# Shaping a minibinder against RecX

A tyrosine sat beside a phenylalanine on one helix of our target, forming an aromatic patch in a site rich in lysine and arginine. The target was the regulatory protein RecX from Bacteroidota, or possibly one domain of it.

Its sequence was: MPSEEYKKAYIFLSNKCSKKEFSSREALKACSKFKLKIVDKNNLINELKKQNFINHERFSKAFVHDRFNFYRWGRNKIIHHLKQKGIEEFYIQKAIESISDDLYYKLLSEEAIKKYHTMKAPIDFQSKQKLMKFLYQKGFETELVYNEVEKLFP

We began with this 70-residue minibinder: SEQEEIEAELDRLLARAVAAGLVPAERARAIQRRRAAGERVTGAVEDDEIAAFSPEDRRVAERINELLER

The two are predicted to dock like this:
């Protein structure tokens, strides 16, 4: 039985989805103010997917673009958050592969150089470890971080 | 207007979050620029970042994320 709350939630979410991409988990969170039974929540998400208001392939591509270009995250952090949002592994891998290697290495190098120049003297082994930790925490892969940091701490 | 009040509160909270080290300054500027250009911006602070905050800092971060939805 589609309730008035269900109809209101559908109109609300379809309008939101027309303006940006949503994951299923984000859509449920956005409509938490509506008093919906669990079965109605499931039906709502399924209908939004059926009508292409929600599409996890589009979501993952948009999320990767946004977090890489504007938040300057490495792949591991982007992957972690996509998994946390319930995006299927296939779509995560496809979206991550869209980042060219050249752009990725350039962004890592820029982040490493920028952080390095904020460090206070003396520049020592602890500085090196702090820089590596910073880059790991932004989601860059261990071997790439090591290689970039070695350029700055010969 | 209600929208003007939302934008003013968002700007104040972003400045507070930057000063407290909760959000990098570059991220706050990007959010402000993109929002002023009409882009929908979400997730100024992600859930795992928030989990590491004090209760007071969590409230600031969650309010920012809430206002970004409006």
């Amino acid at each position: 039985m589609p309730s008035e709350e269900y109809k209101k939630a559908y109109i609300f979410l379809s309008n939101k989805c027309s303006k940006k991409e949503f994951s299923s988990r984000e859509a449920l969170k956005a409509c938490s103010k509506f008093k919906l039974k669990i079965v109605d929540k499931n039906n709502l998400i399924n209908e939004l997917k059926k009508q292409n208001f929600i599409n996890h392939e589009r979501f993952s591509k948009a999320f990767v673009h946004d977090r890489f270009n504007f938040y300057r995250w490495g792949r591991n952090k982007i992957i972690h958050h996509l998994k946390q949002k319930g995006i299927e592994e296939f779509y995560i891998q496809k979206a991550i592969e869209s980042i060219s290697d050249d752009l990725y290495y350039k962004l890592l190098s820029e982040e490493a150089i920028k952080k390095y120049h904020t460090m206070k003297a003396p520049i020592d082994f602890q500085s090196k470890q702090k820089l590596m930790k910073f880059l790991y925490q932004k989601g860059f892969e261990t071997e790439l971080v090591y290689n970039e940091v070695e350029k700055l701490f010969p | 207007s209600e929208q003007e009040e939302i934008e003013a509160e968002l700007d104040r909270l972003l400045a507070r979050a930057v000063a407290a080290g909760l959000v990098p300054a570059e991220r706050a500027r990007a959010i402000q620029r993109r929002r002023a250009a009409g882009e929908r911006v979400t997730g100024a602070v992600e859930d795992d970042e928030i989990a590491a905050f004090s209760p007071e800092d969590r409230r600031v971060a969650e309010r920012i994320n809430e206002l970004l939805e409006r």

Every structure and every shift in binding came from computation, not experiment. Each candidate carried one change to the parent, the best design up to that point.

## 1. Glutamate 46 to glutamine

Changing glutamate 46 to glutamine was predicted to destabilize the complex. From a binder loop, Glu46 had formed salt bridges with the target's Arg67 and Lys85 and rested against its His81. Glutamine kept the size but removed the charge, and the candidate could not be placed reliably, suggesting that the charge mattered.

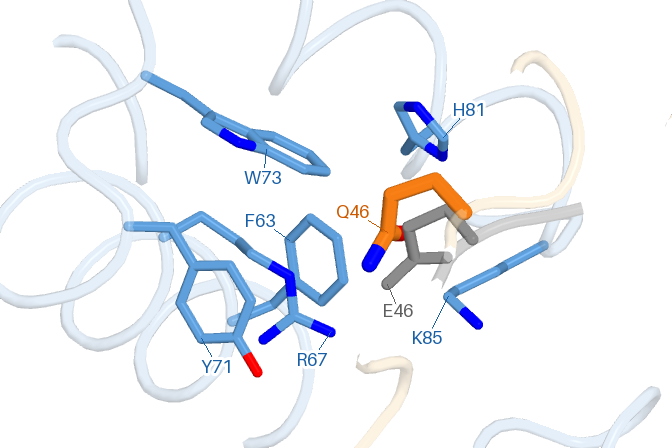
Glutamate 46 to glutamine, with the old side chain gray, the new one orange, and target residues including Arg67, His81 and Lys85 blue. These views use one predicted model apiece and draw its polar contacts as dashes; the text goes by what most predictions agree on, which may be fewer bonds.

## 2. Glutamate 46 to asparagine

Glutamate 46 to asparagine gave a poorer predicted binder. This shorter amide could not replace the salt bridges to target Arg67 and Lys85 either, and no dependable binding arrangement emerged. Both results pointed to a need for an acid here.

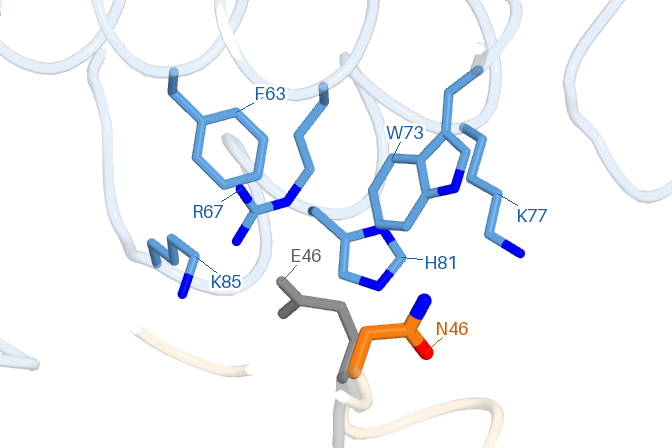
Glutamate 46 to asparagine, overlaid on the parent's pose near target Arg67, His81 and Lys85.

## 3. Arginine 40 to tyrosine

Arginine 40 to tyrosine was predicted to be harmless, but offered no gain and was not kept. The binder's loop arginine had leaned on target Lys20, and the ring did likewise. In this pose, either large side chain apparently served.

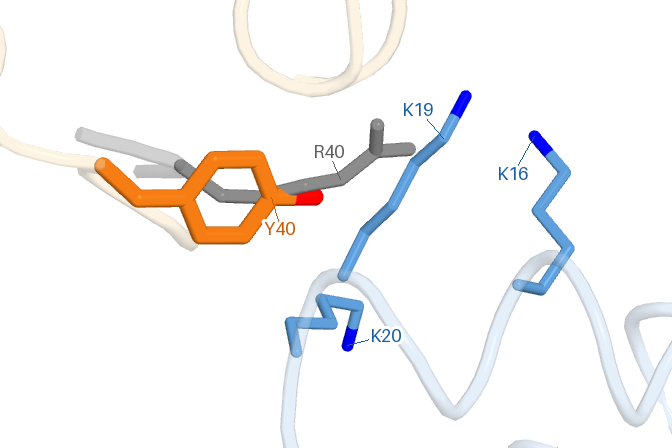
Arginine 40 to tyrosine, beside target Lys16, Lys19 and Lys20.

## 4. Aspartate 48 to serine

The calculation disfavored aspartate 48 to serine. On the binder's third helix, Asp48 had made a hydrogen bond to target His81, whereas with serine the binder's placement became uncertain. A short, neutral hydroxyl was perhaps a poor substitute for a carboxylate facing histidine.

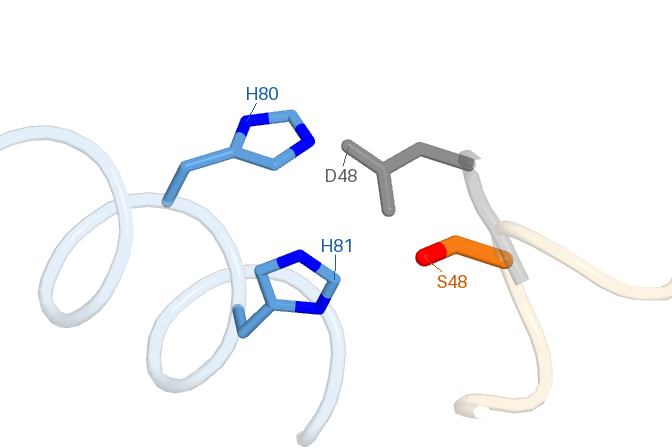
Aspartate 48 to serine, with target His80 and His81.

## 5. Arginine 27 to lysine

With arginine 27 changed to lysine, the candidate was expected to be a weaker binder. Arg27, on the binder's second helix, had lain against target Tyr71. Lysine preserved the charge yet yielded no convincing complex, so the side chain's shape and packing probably counted for more.

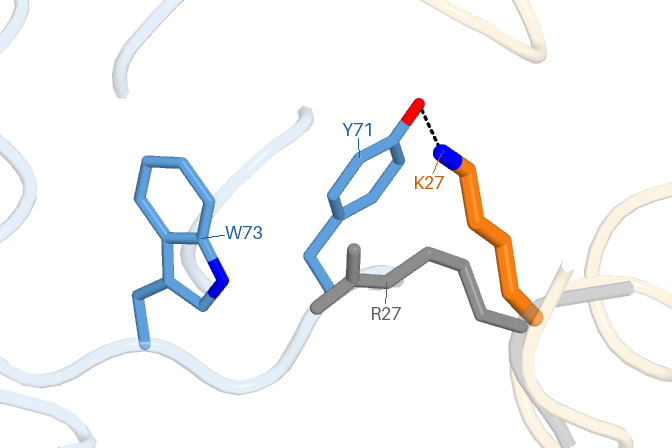
Arginine 27 to lysine, near target Tyr71 and Trp73.

## 6. Aspartate 47 to threonine

Aspartate 47 to threonine was predicted to be harmful. This residue of the binder's third helix had only grazed target Lys29, yet the candidate had no trustworthy fit. So faint a contact did not explain the result, although losing an acid near a basic surface may have contributed.

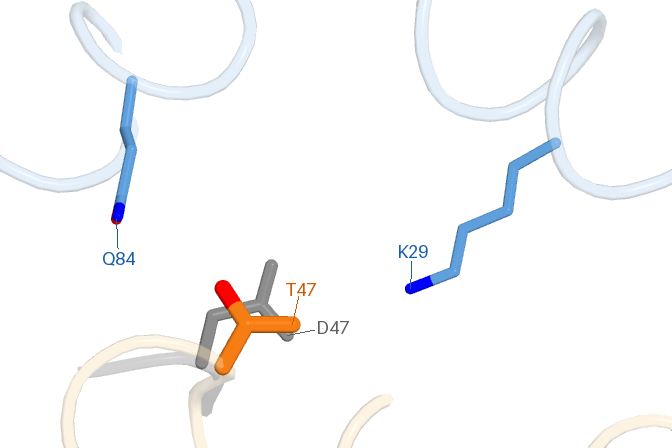
Aspartate 47 to threonine, superimposed on the parent's pose, with target Lys29 and Gln84.

## 7. Isoleucine 31 to leucine

Isoleucine 31 to leucine produced a poorer predicted binder. From the binder's second helix, Ile31 had scarcely reached target Tyr71, but moving its branch point left the whole arrangement in doubt. The contacts offered no clear reason.

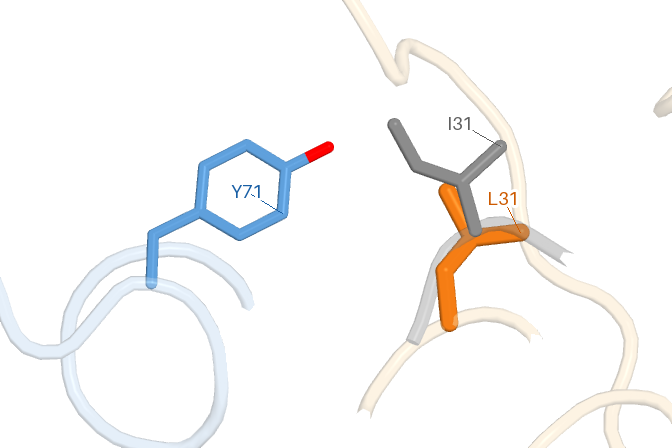
Isoleucine 31 to leucine, next to target Tyr71.

## 8. Alanine 44 to valine

Alanine 44 to valine was disfavored by the calculation. The binder's loop alanine had just brushed target Tyr71, and with valine the docking was uncertain. A branched side chain may have crowded or strained the loop. The starting design remained the parent.

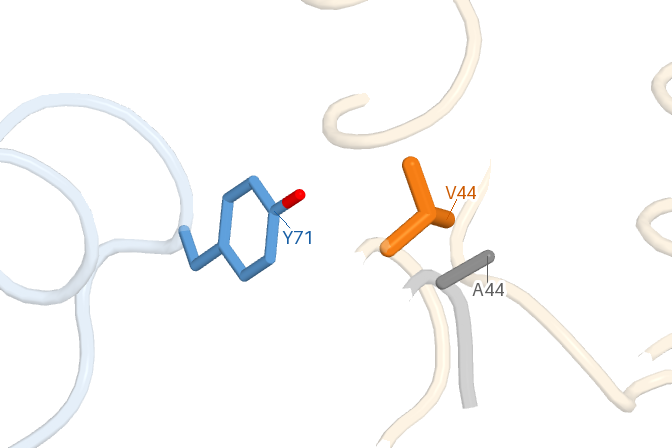
Alanine 44 to valine, beside target Tyr71.

## 9. Glycine 43 to phenylalanine

Glycine 43 to phenylalanine was predicted to stabilize the complex greatly, and this candidate became the parent. In the binder's loop, the glycine backbone had hydrogen-bonded to target Tyr71. Phe43 instead used its backbone to bond with target Arg67 and packed against target Lys20, whose long hydrocarbon stem offered a suitable surface for a ring.

The binder also shifted. Its Pro24 met target Tyr71, its Glu26 met Phe70, and its Arg27 met Asp66. Binder Glu26 left behind both the like-charged Glu111 and a salt bridge with Lys114 on the target, while binder Arg34 lost its bridge to Asp66. The gain plausibly reflected this new seating as well as the ring itself.

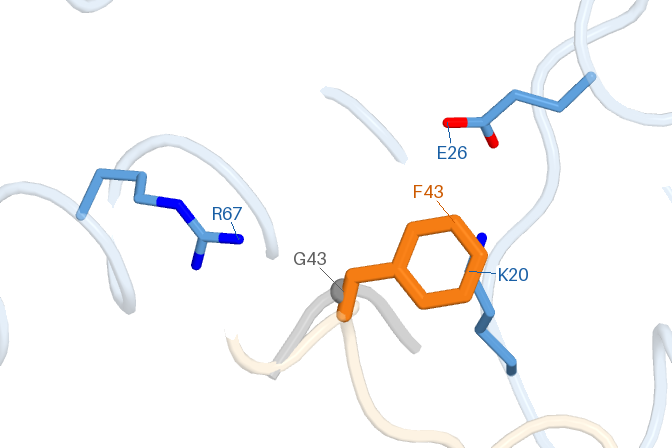
Glycine 43 to phenylalanine, with the old binder laid onto the new pose near target Lys20, Glu26 and Arg67.

## 10. Arginine 70 to lysine

Arginine 70 to lysine left predicted binding about the same and was not retained. At the binder's tail, arginine had made glancing contact with target Lys16 and Lys19, and lysine skimmed only Lys19. Neither seemed to contribute much.

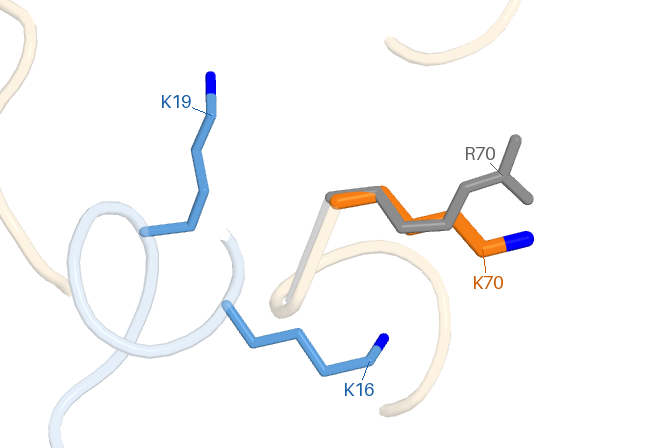
Arginine 70 to lysine, with target Lys16 and Lys19.

## 11. Arginine 40 to proline

Arginine 40 to proline was expected to give a far weaker binder. In the shifted pose, binder Arg40 had hydrogen-bonded to the backbone of target Cys17 and stretched along Lys19, Lys20, Glu21 and the like-charged Arg58. Proline reached only Lys19 and Lys20.

The binder also lost hydrogen bonds from its Arg27 to target Tyr71 and its Thr42 to Arg67, plus the salt bridge from its Glu49 to Lys77. A position that had accepted tyrosine in the earlier pose now appeared to need more reach than proline offered.

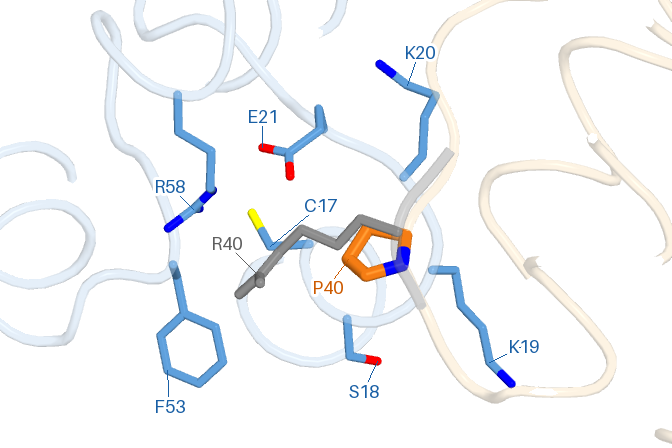
Arginine 40 to proline, with target Cys17 through Glu21, Phe53 and Arg58.

## 12. Arginine 35 to glutamine

The calculation strongly disfavored arginine 35 to glutamine. On the binder's second helix, Arg35 had sat near target Lys19, a seemingly repulsive pairing, while glutamine made no lasting contact.

The binder's loop gained contacts with target Lys20 and Glu21, including a salt bridge, but its Arg40 left target Arg58, and its Thr42 stopped hydrogen-bonding to Arg67. Binder Arg27 also lost its hydrogen bond to Tyr71. Arg35 may have helped position the loop, since its own target contact did not explain the loss.

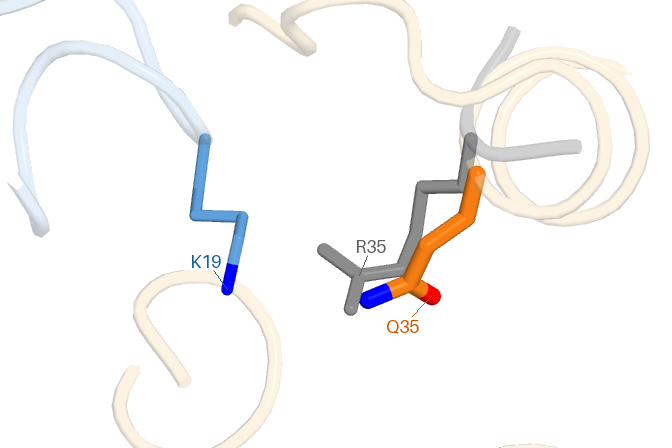
Arginine 35 to glutamine, near target Lys19.

## 13. Arginine 27 to methionine

Arginine 27 to methionine made a better predicted binder, which became the parent and carried Phe43 with it. Binder Arg27 had packed against target Asp66, Phe70 and Tyr71, with a salt bridge to Asp66 and a hydrogen bond to Tyr71, but its charge lay close to target Arg67.

Methionine kept the packing while shedding both the polar bonds and the repulsion. Binder Arg34 regained its bridge to Asp66, and binder Pro24 and Val41 settled onto target Phe70 and Lys20, respectively. A flexible, nonpolar chain probably suited the aromatic patch. Lysine, tried in the earlier pose, had still carried a charge.

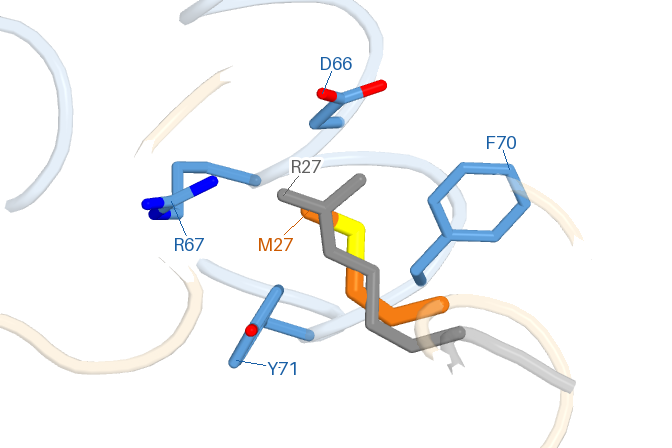
Arginine 27 to methionine, among target Asp66, Arg67, Phe70 and Tyr71.

## 14. Arginine 40 to proline

On the new parent, arginine 40 to proline was predicted to destabilize the complex. Proline touched target Lys19, Lys20 and Glu21, but gave up the packing on Ser18 and Arg58 and the hydrogen bond to the Cys17 backbone. Its short ring, unable to donate a hydrogen bond, again seemed inadequate.

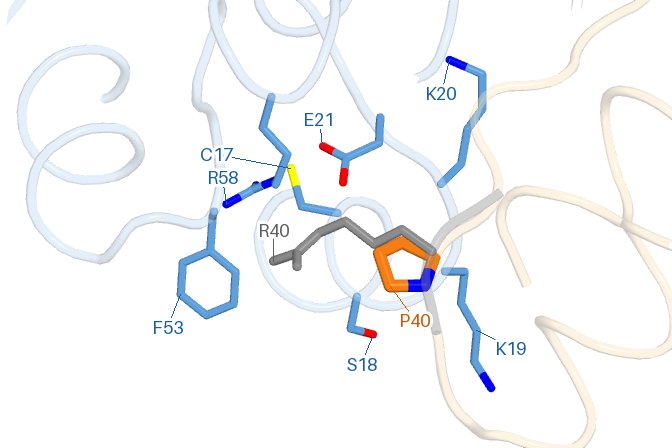
Arginine 40 to proline, with target residues including Cys17, Ser18, Glu21 and Arg58.

## 15. Proline 24 to tryptophan

Proline 24 to tryptophan was predicted to be very harmful. The binder's loop proline had nestled against target Phe70 and Tyr71, whereas tryptophan found no consistent partner.

Binder Glu26, Met27 and Arg40 lost their packing on target Phe70, Asp66 and Lys20, respectively. New contacts from binder Arg34 to Phe70 and binder Asp47 to target Lys29 did not compensate. The bulky ring probably could not fit where the compact, rigid proline had sat.

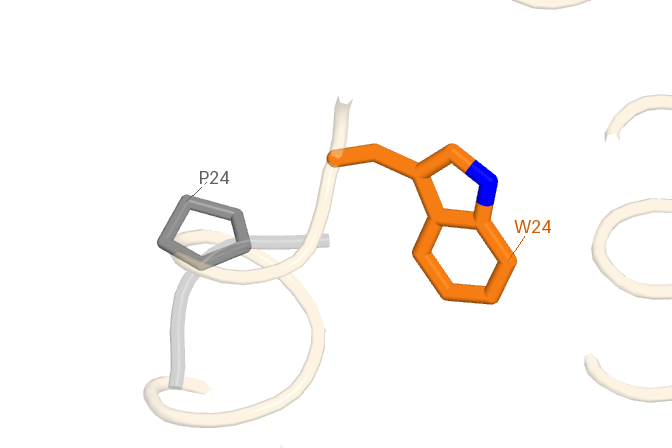
Proline 24 to tryptophan, with the old binder laid onto the new pose and no target residue near enough to draw.

## 16. Glutamate 69 to aspartate

Glutamate 69 to aspartate was neither favored nor disfavored by the calculation, so the parent stayed. On the binder's fourth helix, both acids formed a salt bridge with target Lys16 and packed against Lys16, Lys20 and Phe22, suggesting that either length sufficed.

Binder Phe43 gained contact with target Glu26, while binder Thr42 and Glu49 lost their bonds to target Arg67 and Lys77, with little net effect.

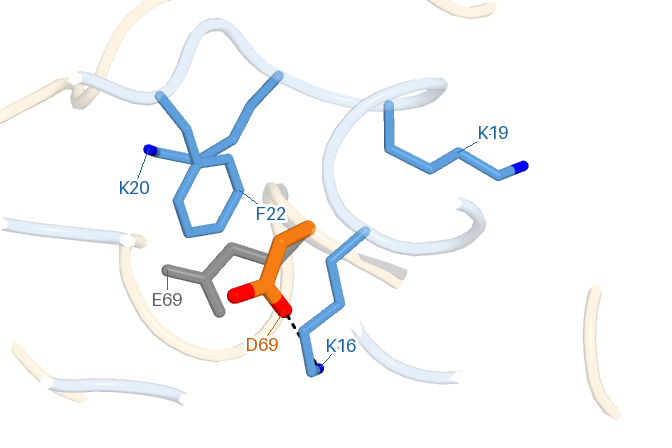
Glutamate 69 to aspartate, beside target Lys16, Lys19, Lys20 and Phe22.

## 17. Arginine 40 to glutamate

Arginine 40 to glutamate gave a much poorer predicted binder. An acid might have complemented target Arg58, but this one touched only target Lys19 and lost the bond to Cys17.

The binder moved, and its Glu26 regained the bridge to target Lys114. Its Pro24 left Phe70, its Met27 left Asp66, and its Val41 lost a backbone hydrogen bond with Lys19. Arginine's reach and hydrogen bonding apparently outweighed the nearby like charge.

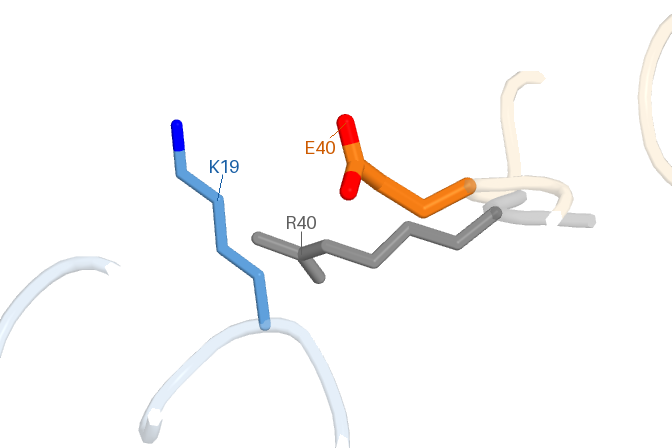
Arginine 40 to glutamate, with the old binder overlaid on the new pose beside target Lys19.

## 18. Glutamate 49 to tyrosine

With glutamate 49 changed to tyrosine, a far weaker binder was expected. This position on the binder's third helix traded a salt bridge with target Lys77 for a hydrogen bond to target Trp73, and binder Asp48 stopped packing on His81. Candidate 16 had lost the same bridge at little predicted cost, so tyrosine's bulk or the missing negative charge may also have mattered.

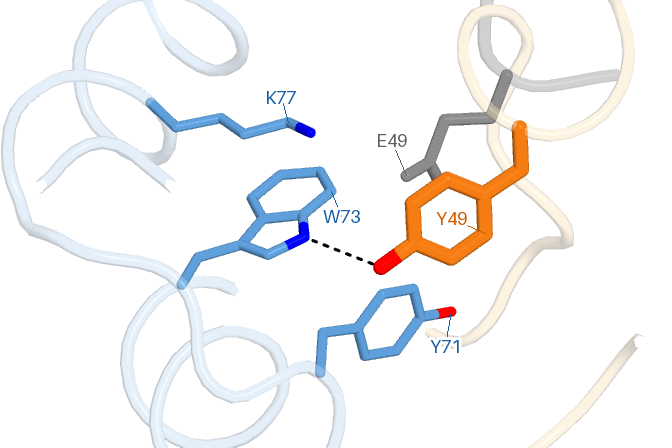
Glutamate 49 to tyrosine, near target Tyr71, Trp73 and Lys77.

## What the predictions favored

The best design was candidate 13, which combined glycine 43 to phenylalanine with arginine 27 to methionine. It was a far better predicted binder than the starting design, with a confidently modelled interface.

Its sequence was: SEQEEIEAELDRLLARAVAAGLVPAEMARAIQRRRAAGERVTFAVEDDEIAAFSPEDRRVAERINELLER

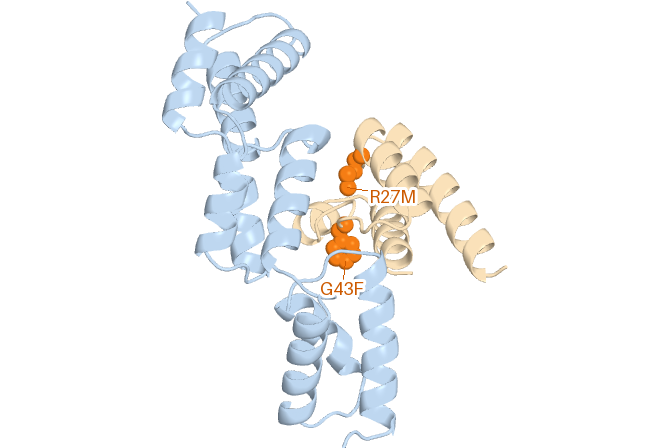
The whole final complex, with the target pale blue, the binder pale orange, and the changed side chains Met27 and Phe43 as orange spheres.

The predictions favored a binder loop lying closely along the target's Cys17 to Glu21 stretch. That meant a long hydrogen-bond donor at binder position 40, backbone pairing from Val41, and an aromatic ring at 43 against target Lys20. Over the target's Phe70 and Tyr71, they favored the binder's compact Pro24 and flexible, uncharged Met27.

Acids suited the surrounding basic surface: binder Glu46 faced target Arg67 and Lys85, Asp48 faced His81, Glu49 faced Lys77, and either acid at 69 served for Lys16. With the charges reversed, binder Arg34 paired with target Asp66.

The calculations argued against neutralizing binder positions 46 through 49, putting tryptophan at 24, or placing proline or glutamate at 40. In the starting pose, even modest changes at 31 and 44 were disfavored. They also cautioned against removing an arginine merely because another positive charge was near: methionine at 27 preserved the packing and was predicted to help, while the replacements at 35 and 40 in the shifted pose disturbed contacts and were predicted to harm.